Engineer: The target is a DeoR family transcriptional regulator from Flavobacteriia: MKKKERQQKIIDEVSINRKVSSSFLSERLDVSEDTIRRDIKQLHDKGLITKVHGGAISNIQKLYHYNEDVIYNREGKVRIAQKAISLIEDGMVIIISGGTTNLMFAKLLPKKLKATVYTYSLPIAMQLTEHPLIETIFIGGKIHRSSMVTTGIDVIQHLSDIRADICFMGVSALDVEHGITDEGYEVSLIKKAMINASNQIVYLASINKLNLIHNYNVCELKEIDMVVTDLEINDPKLKNYISAGLNLL

The starting minibinder is: SRFVPPYSKGVEMSDDALEFQAMRLGIDLDKFLRSPEGQDEAAEALRDLADDDEDFAKAFVSQLYKQFGGPELDPIFEDLVRRVFFRR

Modelled complex:
């Protein structure tokens, strides 16, 4: 039996039985226990099974989560989320838009927070089910497959019936001269509907969104209530924005 | 002579969508940009994606180049496209 074929059979046995011993595999596959132990180590190092004393167990528990540990600029997004949490209070009606910064914000929300949260983001709605005192309202519509947010007139119409205390909006592009712009026309219309639905708009902007311009206007610089950044306020990259009067946290 | 990103049909991939999809696929973008190991891992994940949905994988690579590419990275992106889309 070739090594590749033998190792696939080990993966199959671990998947079926959840836990197998090296002696079981040695007998079933007709090879030495030393061969099996080497195979288990190689498969463990590849992340295909979990090595334990005397055998292997299934990695089945990894099937249920996104790989959140590989979020781009994770530390910066944690800093943004922590600053944004300071702006919420129990009893608020909150809109949370899409994106991985807002996903991190939703993940880090206090478990005791009592609020109503509207979102058009499937990943964020799923995350919020882990928060037992949040009433999560998902704004349905046609799903945009790459961003996993809903789109279409139904989203805009639903937002028109809401009066939110605060909206946390992701930023695609921020520029001193052009304000906030987006890559999609329909997305820009939905973001404008979120602005109209909310008493306060807080824009979550990581460093890589600065000094960019896309084709669709969302908000002029002077109309921005607040931007939360992952940068320290004295960072030179923020100088022109501060000089232009941008309210930064 | 400069790298030309692959064309994708009917798939829109924004900066935010790229970052979400990288997380979903387990692609560490920082590791991709700075190491051969990250490049190998990304190629494997995108090859699996391309087997199921080639245009979606093309949109990912195109947006990845738009957001992070440059002349110094063109050889990395040329290798990525070859490994993901041109195998027989």
């Amino acid at each position: 039996m070739k090594k590749k074929e033998r190792q696939q059979k080990i993966i199959d046995e671990v998947s079926i039985n959840r836990k197998v011993s090296s002696s079981f595999l040695s007998e079933r596959l007709d090879v030495s226990e030393d061969t099996i132990r080497r195979d288990i180590k190689q498969l463990h190092d590849k992340g295909l099974i979990t090595k334990v004393h005397g055998g292997a167990i299934s990695n089945i528990q990894k099937l249920y989560h996104y790989n959140e540990d590989v979020i781009y600029n994770r530390e910066g997004k944690v800093r943004i989320a922590q600053k944004a949490i300071s702006l919420i209070e129990d009893g608020m009606v909150i809109i949370i838009s899409g994106g991985t910064t807002n996903l991190m914000f939703a993940k880090l929300l206090p478990k005791k927070l009592k609020a109503t949260v509207y979102t058009y983001s499937l990943p964020i709605a799923m995350q919020l089910t882990e928060h037992p005192l949040i009433e999560t309202i998902f704004i349905g519509g046609k799903i945009h497959r790459s961003s996993m947010v809903t789109t279409g007139i139904d989203v805009i119409q639903h937002l028109s019936d809401i009066r939110a205390d605060i909206c946390f909006m992701g930023v695609s592009a921020l520029d001193v001269e052009h304000g906030i712009t987006d890559e999609g026309y329909e997305v820009s219309l939905i973001k404008k509907a979120m602005i109209n639905a909310s008493n306060q708009i807080v824009y979550l902007a990581s460093i890589n969104k600065l000094n960019l311009i896309h084709n669709y206007n969302v908000c002029e610089l002077k109309e921005i209530d607040m931007v939360v950044t992952d940068l320290e306020i004295n960072d030179p990259k923020l100088k022109n924005y501060i000089s232009a009067g941008l309210n930064l946290l | 002579s400069r790298f030309v990103p692959p064309y994708s049909k009917g798939v829109e991939m924004s900066d935010d969508a790229l970052e979400f999809q990288a997380m979903r696929l387990g692609i560490d973008l920082d590791k991709f940009l700075r190491s051969p190991e990250g490049q190998d891992e990304a190629a494997e994940a995108l090859r699996d994606l391309a087997d199921d949905d080639e245009d979606f994988a093309k949109a990912f690579v195109s947006q990845l180049y738009k957001q992070f590419g440059g002349p110094e990275l063109d050889p990395i992106f040329e290798d990525l496209v070859r490994r993901v889309f041109f195998r027989r």

All structures and changes in binding here come from computation, not measurement.

What happens with E12→M + S14→N in the binder?

Analyst: The pair is predicted to impair binding. Both positions lie in the loop before helix 1, where E12 makes a backbone hydrogen bond to target S146 and S14 grazes target E183. The variant cannot be placed reliably on the target, so its contacts offer no explanation. The starting sequence remains the working design.

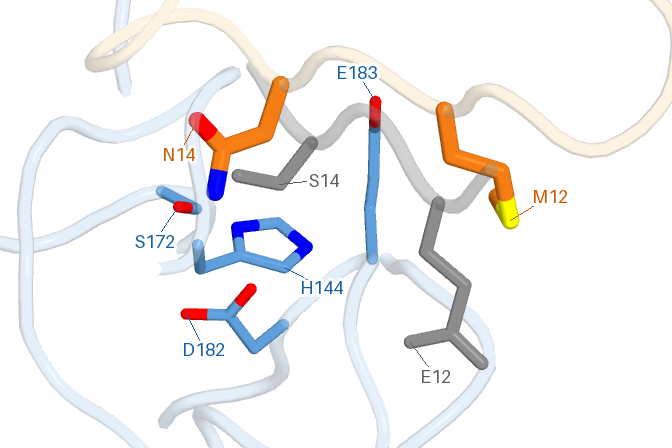
E12→M + S14→N near target H144, S172 and E183, with old side chains gray, new ones orange and target residues blue. Only one of the repeated predictions is pictured each time, with dashes for its possible hydrogen bonds; the text follows the consensus of the predictions, so the two can differ.

Engineer: What about Q21→L + M23→R, in helix 1?

Analyst: That is a far poorer predicted binder, and it is dropped. Binder Q21 hydrogen-bonds to the backbone of target S146, while binder M23 rests against target Y66, E68, I71, T100 and L103. Leucine's side chain cannot hydrogen-bond, and arginine brings charge to a largely nonpolar patch. Either could hurt, but no dependable pose emerges to distinguish them.

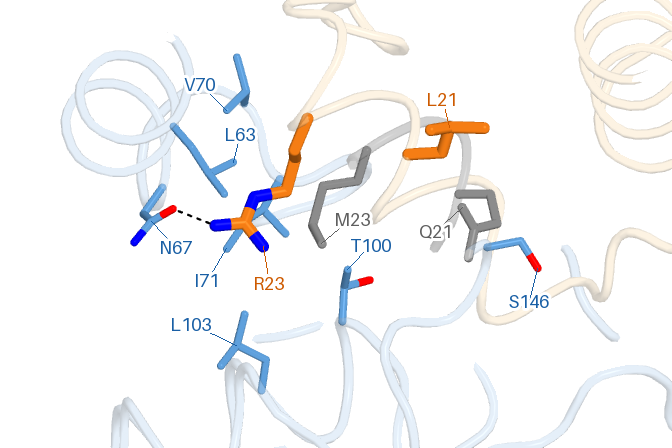
Q21→L + M23→R, with target I71, T100, L103 and S146.

Engineer: And Q21→Y alone?

Analyst: It is predicted to destabilize the complex severely, so Q21 stays. The variant has no convincing bound arrangement. Tyrosine can hydrogen-bond, but its hydroxyl sits at the end of a rigid ring, and probably cannot meet the backbone of target S146 as glutamine's amide does.

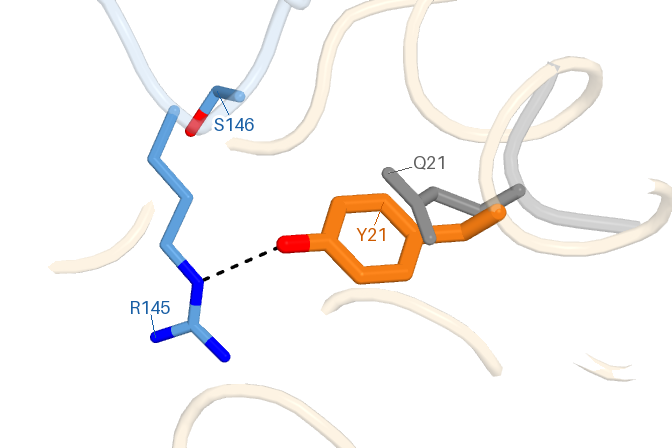
Q21→Y beside target R145 and S146.

Engineer: How does A17→L + L25→F fare in the same helix?

Analyst: It underperforms badly in silico and is set aside. Binder A17 nestles against target S146 and S147, whereas binder L25 has no lasting contact. Crowding at position 17 is a reasonable suspicion, though the new pose is uncertain and both side chains grow at once.

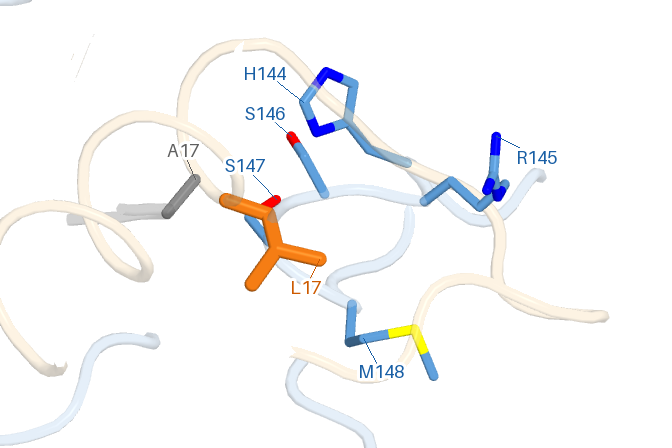
A17→L laid onto the earlier design's pose, with target H144 through M148.

Engineer: What does A17→L do by itself?

Analyst: It is predicted to be highly damaging, again leaving no reliable pose. This replacement is therefore enough for a large loss without L25→F. Alanine's methyl group probably lets the helix approach target S146 and S147 more closely than leucine would allow. The working design keeps A17.

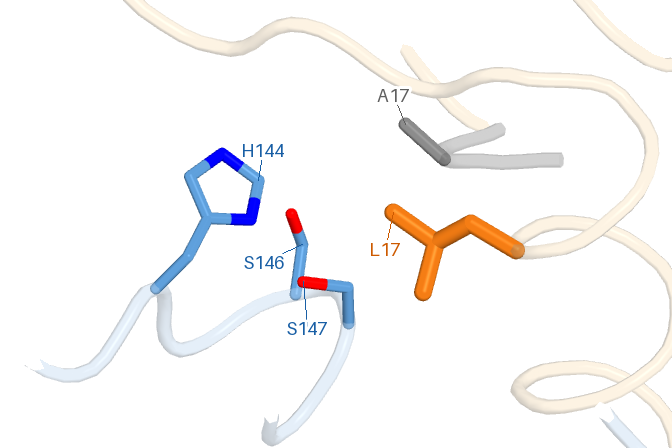
A17→L next to target H144, S146 and S147.

Engineer: And M23→Y + F56→E?

Analyst: Together they are predicted to impair binding sharply, and neither is kept. Binder F56, in helix 4, lies against target R145 and S146. Glutamate might pair with that arginine, but gives up the ring's broad packing surface. Tyrosine at 23 may also fit less easily than flexible methionine. Without a trustworthy pose, both explanations are conjecture.

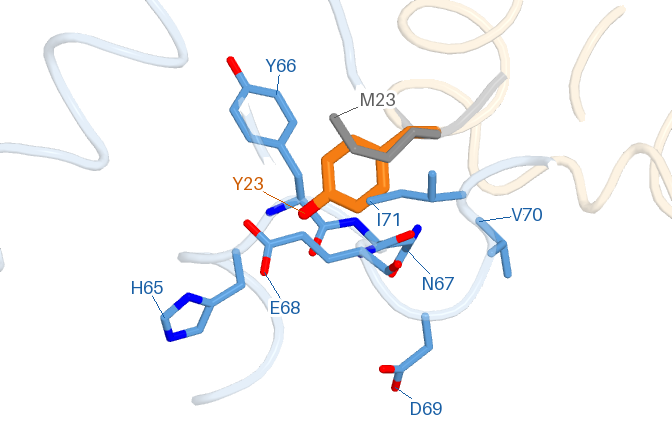
M23→Y superimposed on the earlier design's pose, with target H65 through I71.

Engineer: D16→E + D53→E preserves both charges. How does it compare?

Analyst: It is a much poorer predicted binder, so both aspartates remain. Binder D16, in helix 1, forms a salt bridge with target K209, and binder D53, in a loop, forms one with target R145. The variant's placement is unresolved. Glutamate is one methylene longer, which suggests that reach matters as well as charge at one or both sites.

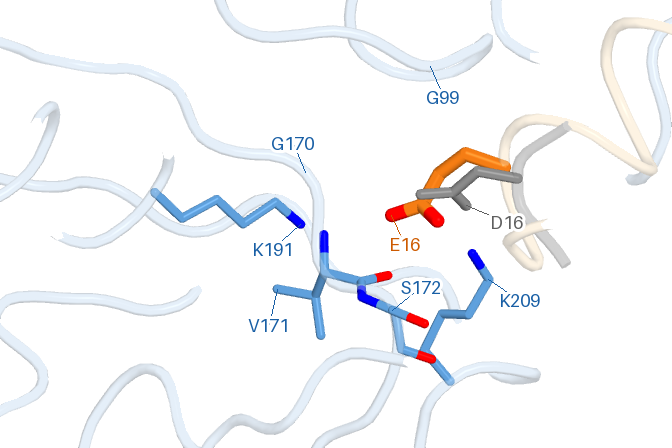
D16→E laid onto the earlier design's pose, near target S172, K191 and K209.

Engineer: What about Q67→R, in helix 4?

Analyst: It is predicted to improve binding, and it joins the working design. Glutamine only brushes target N208, while arginine also reaches target Y72. Its long side chain ends in a flat, charged group that can lie against an aromatic ring. That may help, although such light contacts explain the gain only partly.

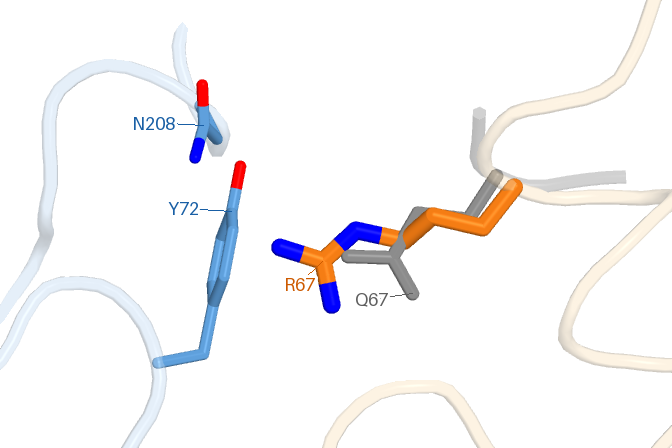
Q67→R with target Y72 and N208.

Engineer: What follows from F20→G + M23→G + L25→R?

Analyst: The combination is predicted to destabilize the complex greatly and is discarded. In the working design, F20 sits against target P123 and M148. Binder M23 contacts target Y66, I71, T100 and L103 and has backbone hydrogen bonding with target N67, which binder L25 skims. No credible pose remains. The glycines remove packing surface and probably loosen helix 1, but the arginine's share is unknown.

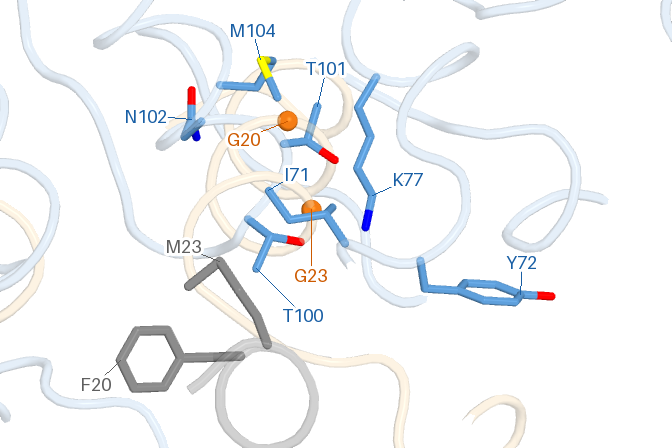
F20→G + M23→G overlaid on the earlier design's pose, with target I71, Y72, K77 and T100.

Engineer: And E12→K + A22→M + M23→V?

Analyst: This variant underperforms the working design in silico and is not adopted. Binder K12 only grazes target S146, losing the backbone hydrogen bond. Binder V23 meets target Y66, V70 and I71 but loses the bonding to target N67 and the contacts with T100 and L103. There are gains too: position 22 goes from brushing target V70 to leaning on target Y72, and binder D16 hydrogen-bonds to target S172. The lost backbone bonds may outweigh these.

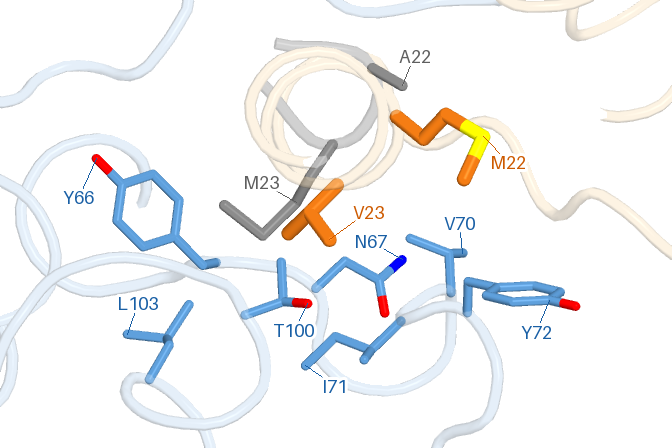
A22→M + M23→V among target Y66, N67, V70, I71 and Y72.

Engineer: How about M13→S, in the loop before helix 1?

Analyst: It is predicted to be very damaging, so M13 stays. Methionine lies against target S146, and with serine there is no reliable pose. The short, polar side chain presumably cannot supply the same packing, whether against the target or within the binder's own loop.

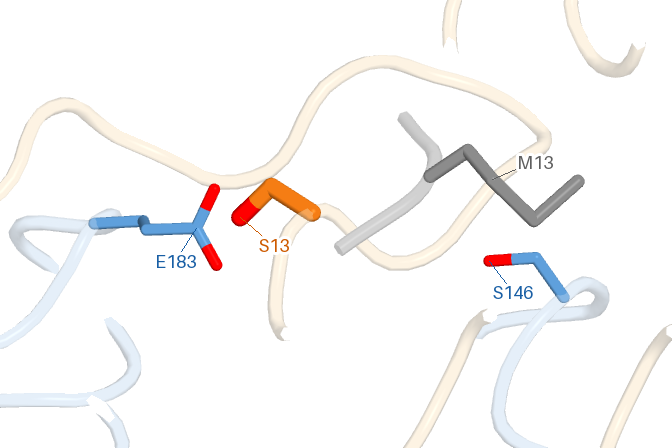
M13→S laid onto the earlier design's pose, with target S146 and E183.

Engineer: What does A22→K + M23→Y + Q63→K give?

Analyst: A far poorer predicted binder, which is dropped. Binder A22 lightly touches target V70, and Q63, in binder helix 4, does the same with target E183. The new contacts cannot be read with confidence. Both variants with tyrosine at 23 fare badly, consistent with an awkward fit, but the added lysines could also be responsible here.

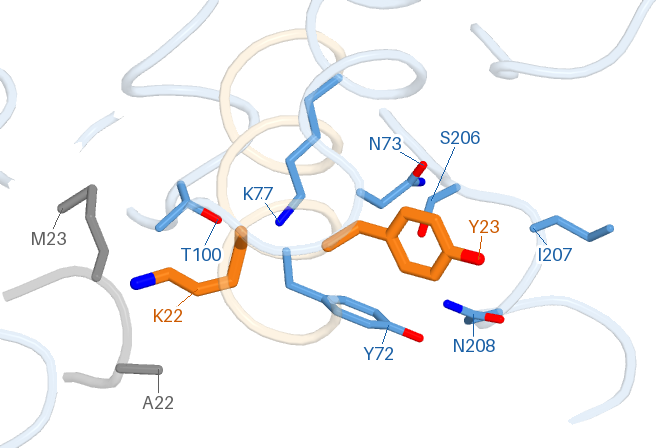
A22→K + M23→Y superimposed on the earlier design's pose, near target Y72, K77, T100 and N208.

Engineer: And R24→Y, in helix 1?

Analyst: It is predicted to be tolerated, with binding about unchanged. Arginine's backbone hydrogen bond to target N67 gives way to a glancing contact between tyrosine and target H65. The ring apparently finds little to rest on in this setting, and the working design keeps R24.

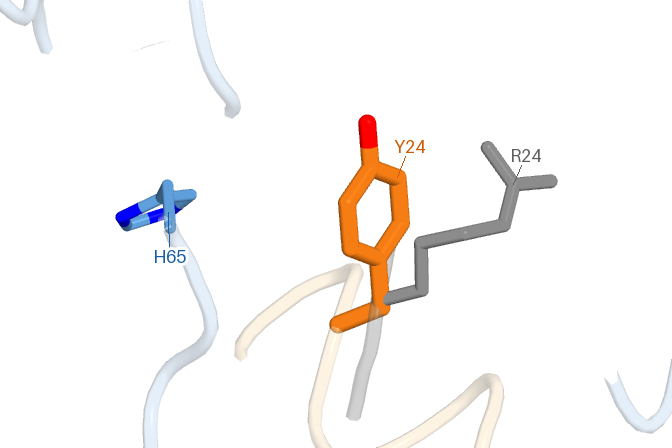
R24→Y beside target H65.

Engineer: What happens with E12→D + M23→A?

Analyst: The pair is predicted to stabilize the complex, and both replacements are carried forward. Binder D12 keeps the backbone hydrogen bond to target S146 and adds one to target H144. Binder A23 gives up methionine's packing but retains the main-chain bond to target N67, so that packing appears dispensable here. The added bond or alanine's small size and preference for helices may help, but neither replacement can take sole credit.

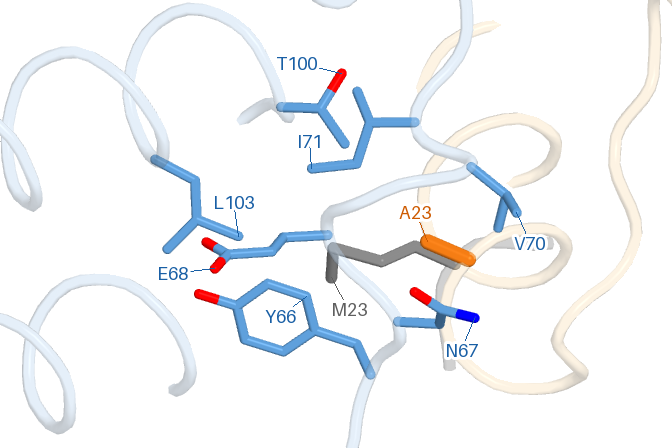
M23→A with target Y66, N67, I71, T100 and L103.

Engineer: How does F20→M + R24→Y + E41→H compare?

Analyst: It outperforms in silico and becomes the working design. Like the phenylalanine before it, binder M20 contacts target T100, L103 and P123, but it trades target M148 for G99. Binder R24 lay against only target M148, whereas Y24 spreads across target H65, Y66, P123 and M148. Since this tyrosine made no difference earlier, the changes at 20 and 23 may give its ring room to settle. Position 41, in binder helix 3, has no persistent target contact with either side chain, and the individual contributions remain unseparated.

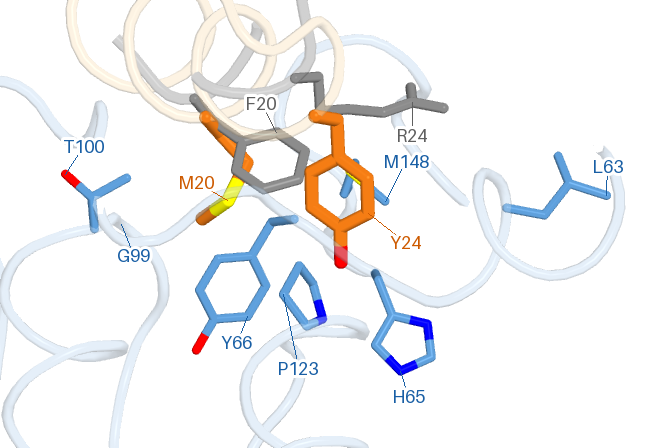
F20→M + R24→Y with target H65, Y66, G99, T100, P123 and M148.

Engineer: And A23→L + Y24→R + Q63→R?

Analyst: That set is predicted to impair binding severely and is rejected. The binder shifts, and none of the new side chains holds a steady contact. The bond from position 23 to target N67, the tyrosine's packing and position 63's light touch on target E183 all disappear. Binder M20 also leaves target L103. Binder D15 moves away from the like charge of target E183, but any relief seems too small to compensate.

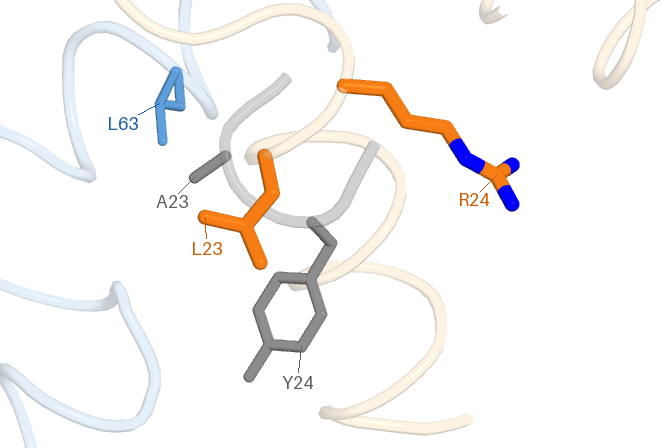
A23→L + Y24→R near target L63, with the old binder laid onto the new pose.

Engineer: Which design is best overall?

Analyst: The one carrying E12→D + F20→M + M23→A + R24→Y + E41→H + Q67→R. It is a far better predicted binder than the start, with a confidently modelled interface. Its sequence is: SRFVPPYSKGVDMSDDALEMQAAYLGIDLDKFLRSPEGQDHAAEALRDLADDDEDFAKAFVSQLYKRFGGPELDPIFEDLVRRVFFRR

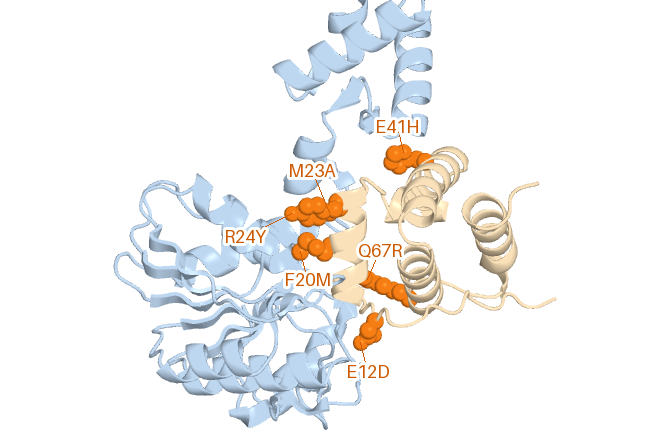
The final complex, with the target pale blue, the binder pale orange and side chains that differ from the start as orange spheres.

Engineer: What does this target want from a binder?

Analyst: The predictions favor a close fit around target S146. On the binder, that means a backbone hydrogen bond from position 12, methionine at 13, small alanine at 17, glutamine's amide at 21 and phenylalanine at 56. Single replacements support 13, 17 and 21 most directly.

Along binder helix 1, they favor flexible, nonpolar M20 against target T100, L103 and P123, small A23 bonded through its backbone to target N67, and aromatic Y24 against target Y66 and M148. That support applies to the combination. Target Y72 is surrounded by binder E19, L29, D30, F68 and R67, with the arginine predicted to help on its own. Binder acids D16, E19, E44 and D53 pair with target K209, K77, K51 and R145, respectively.

The predictions argue against leucine at binder position 17, tyrosine at 21 and serine at 13. Less specifically, they disfavor lengthening D16 and D53 together, and combinations that put glycines into helix 1 or lose the backbone bond to target N67.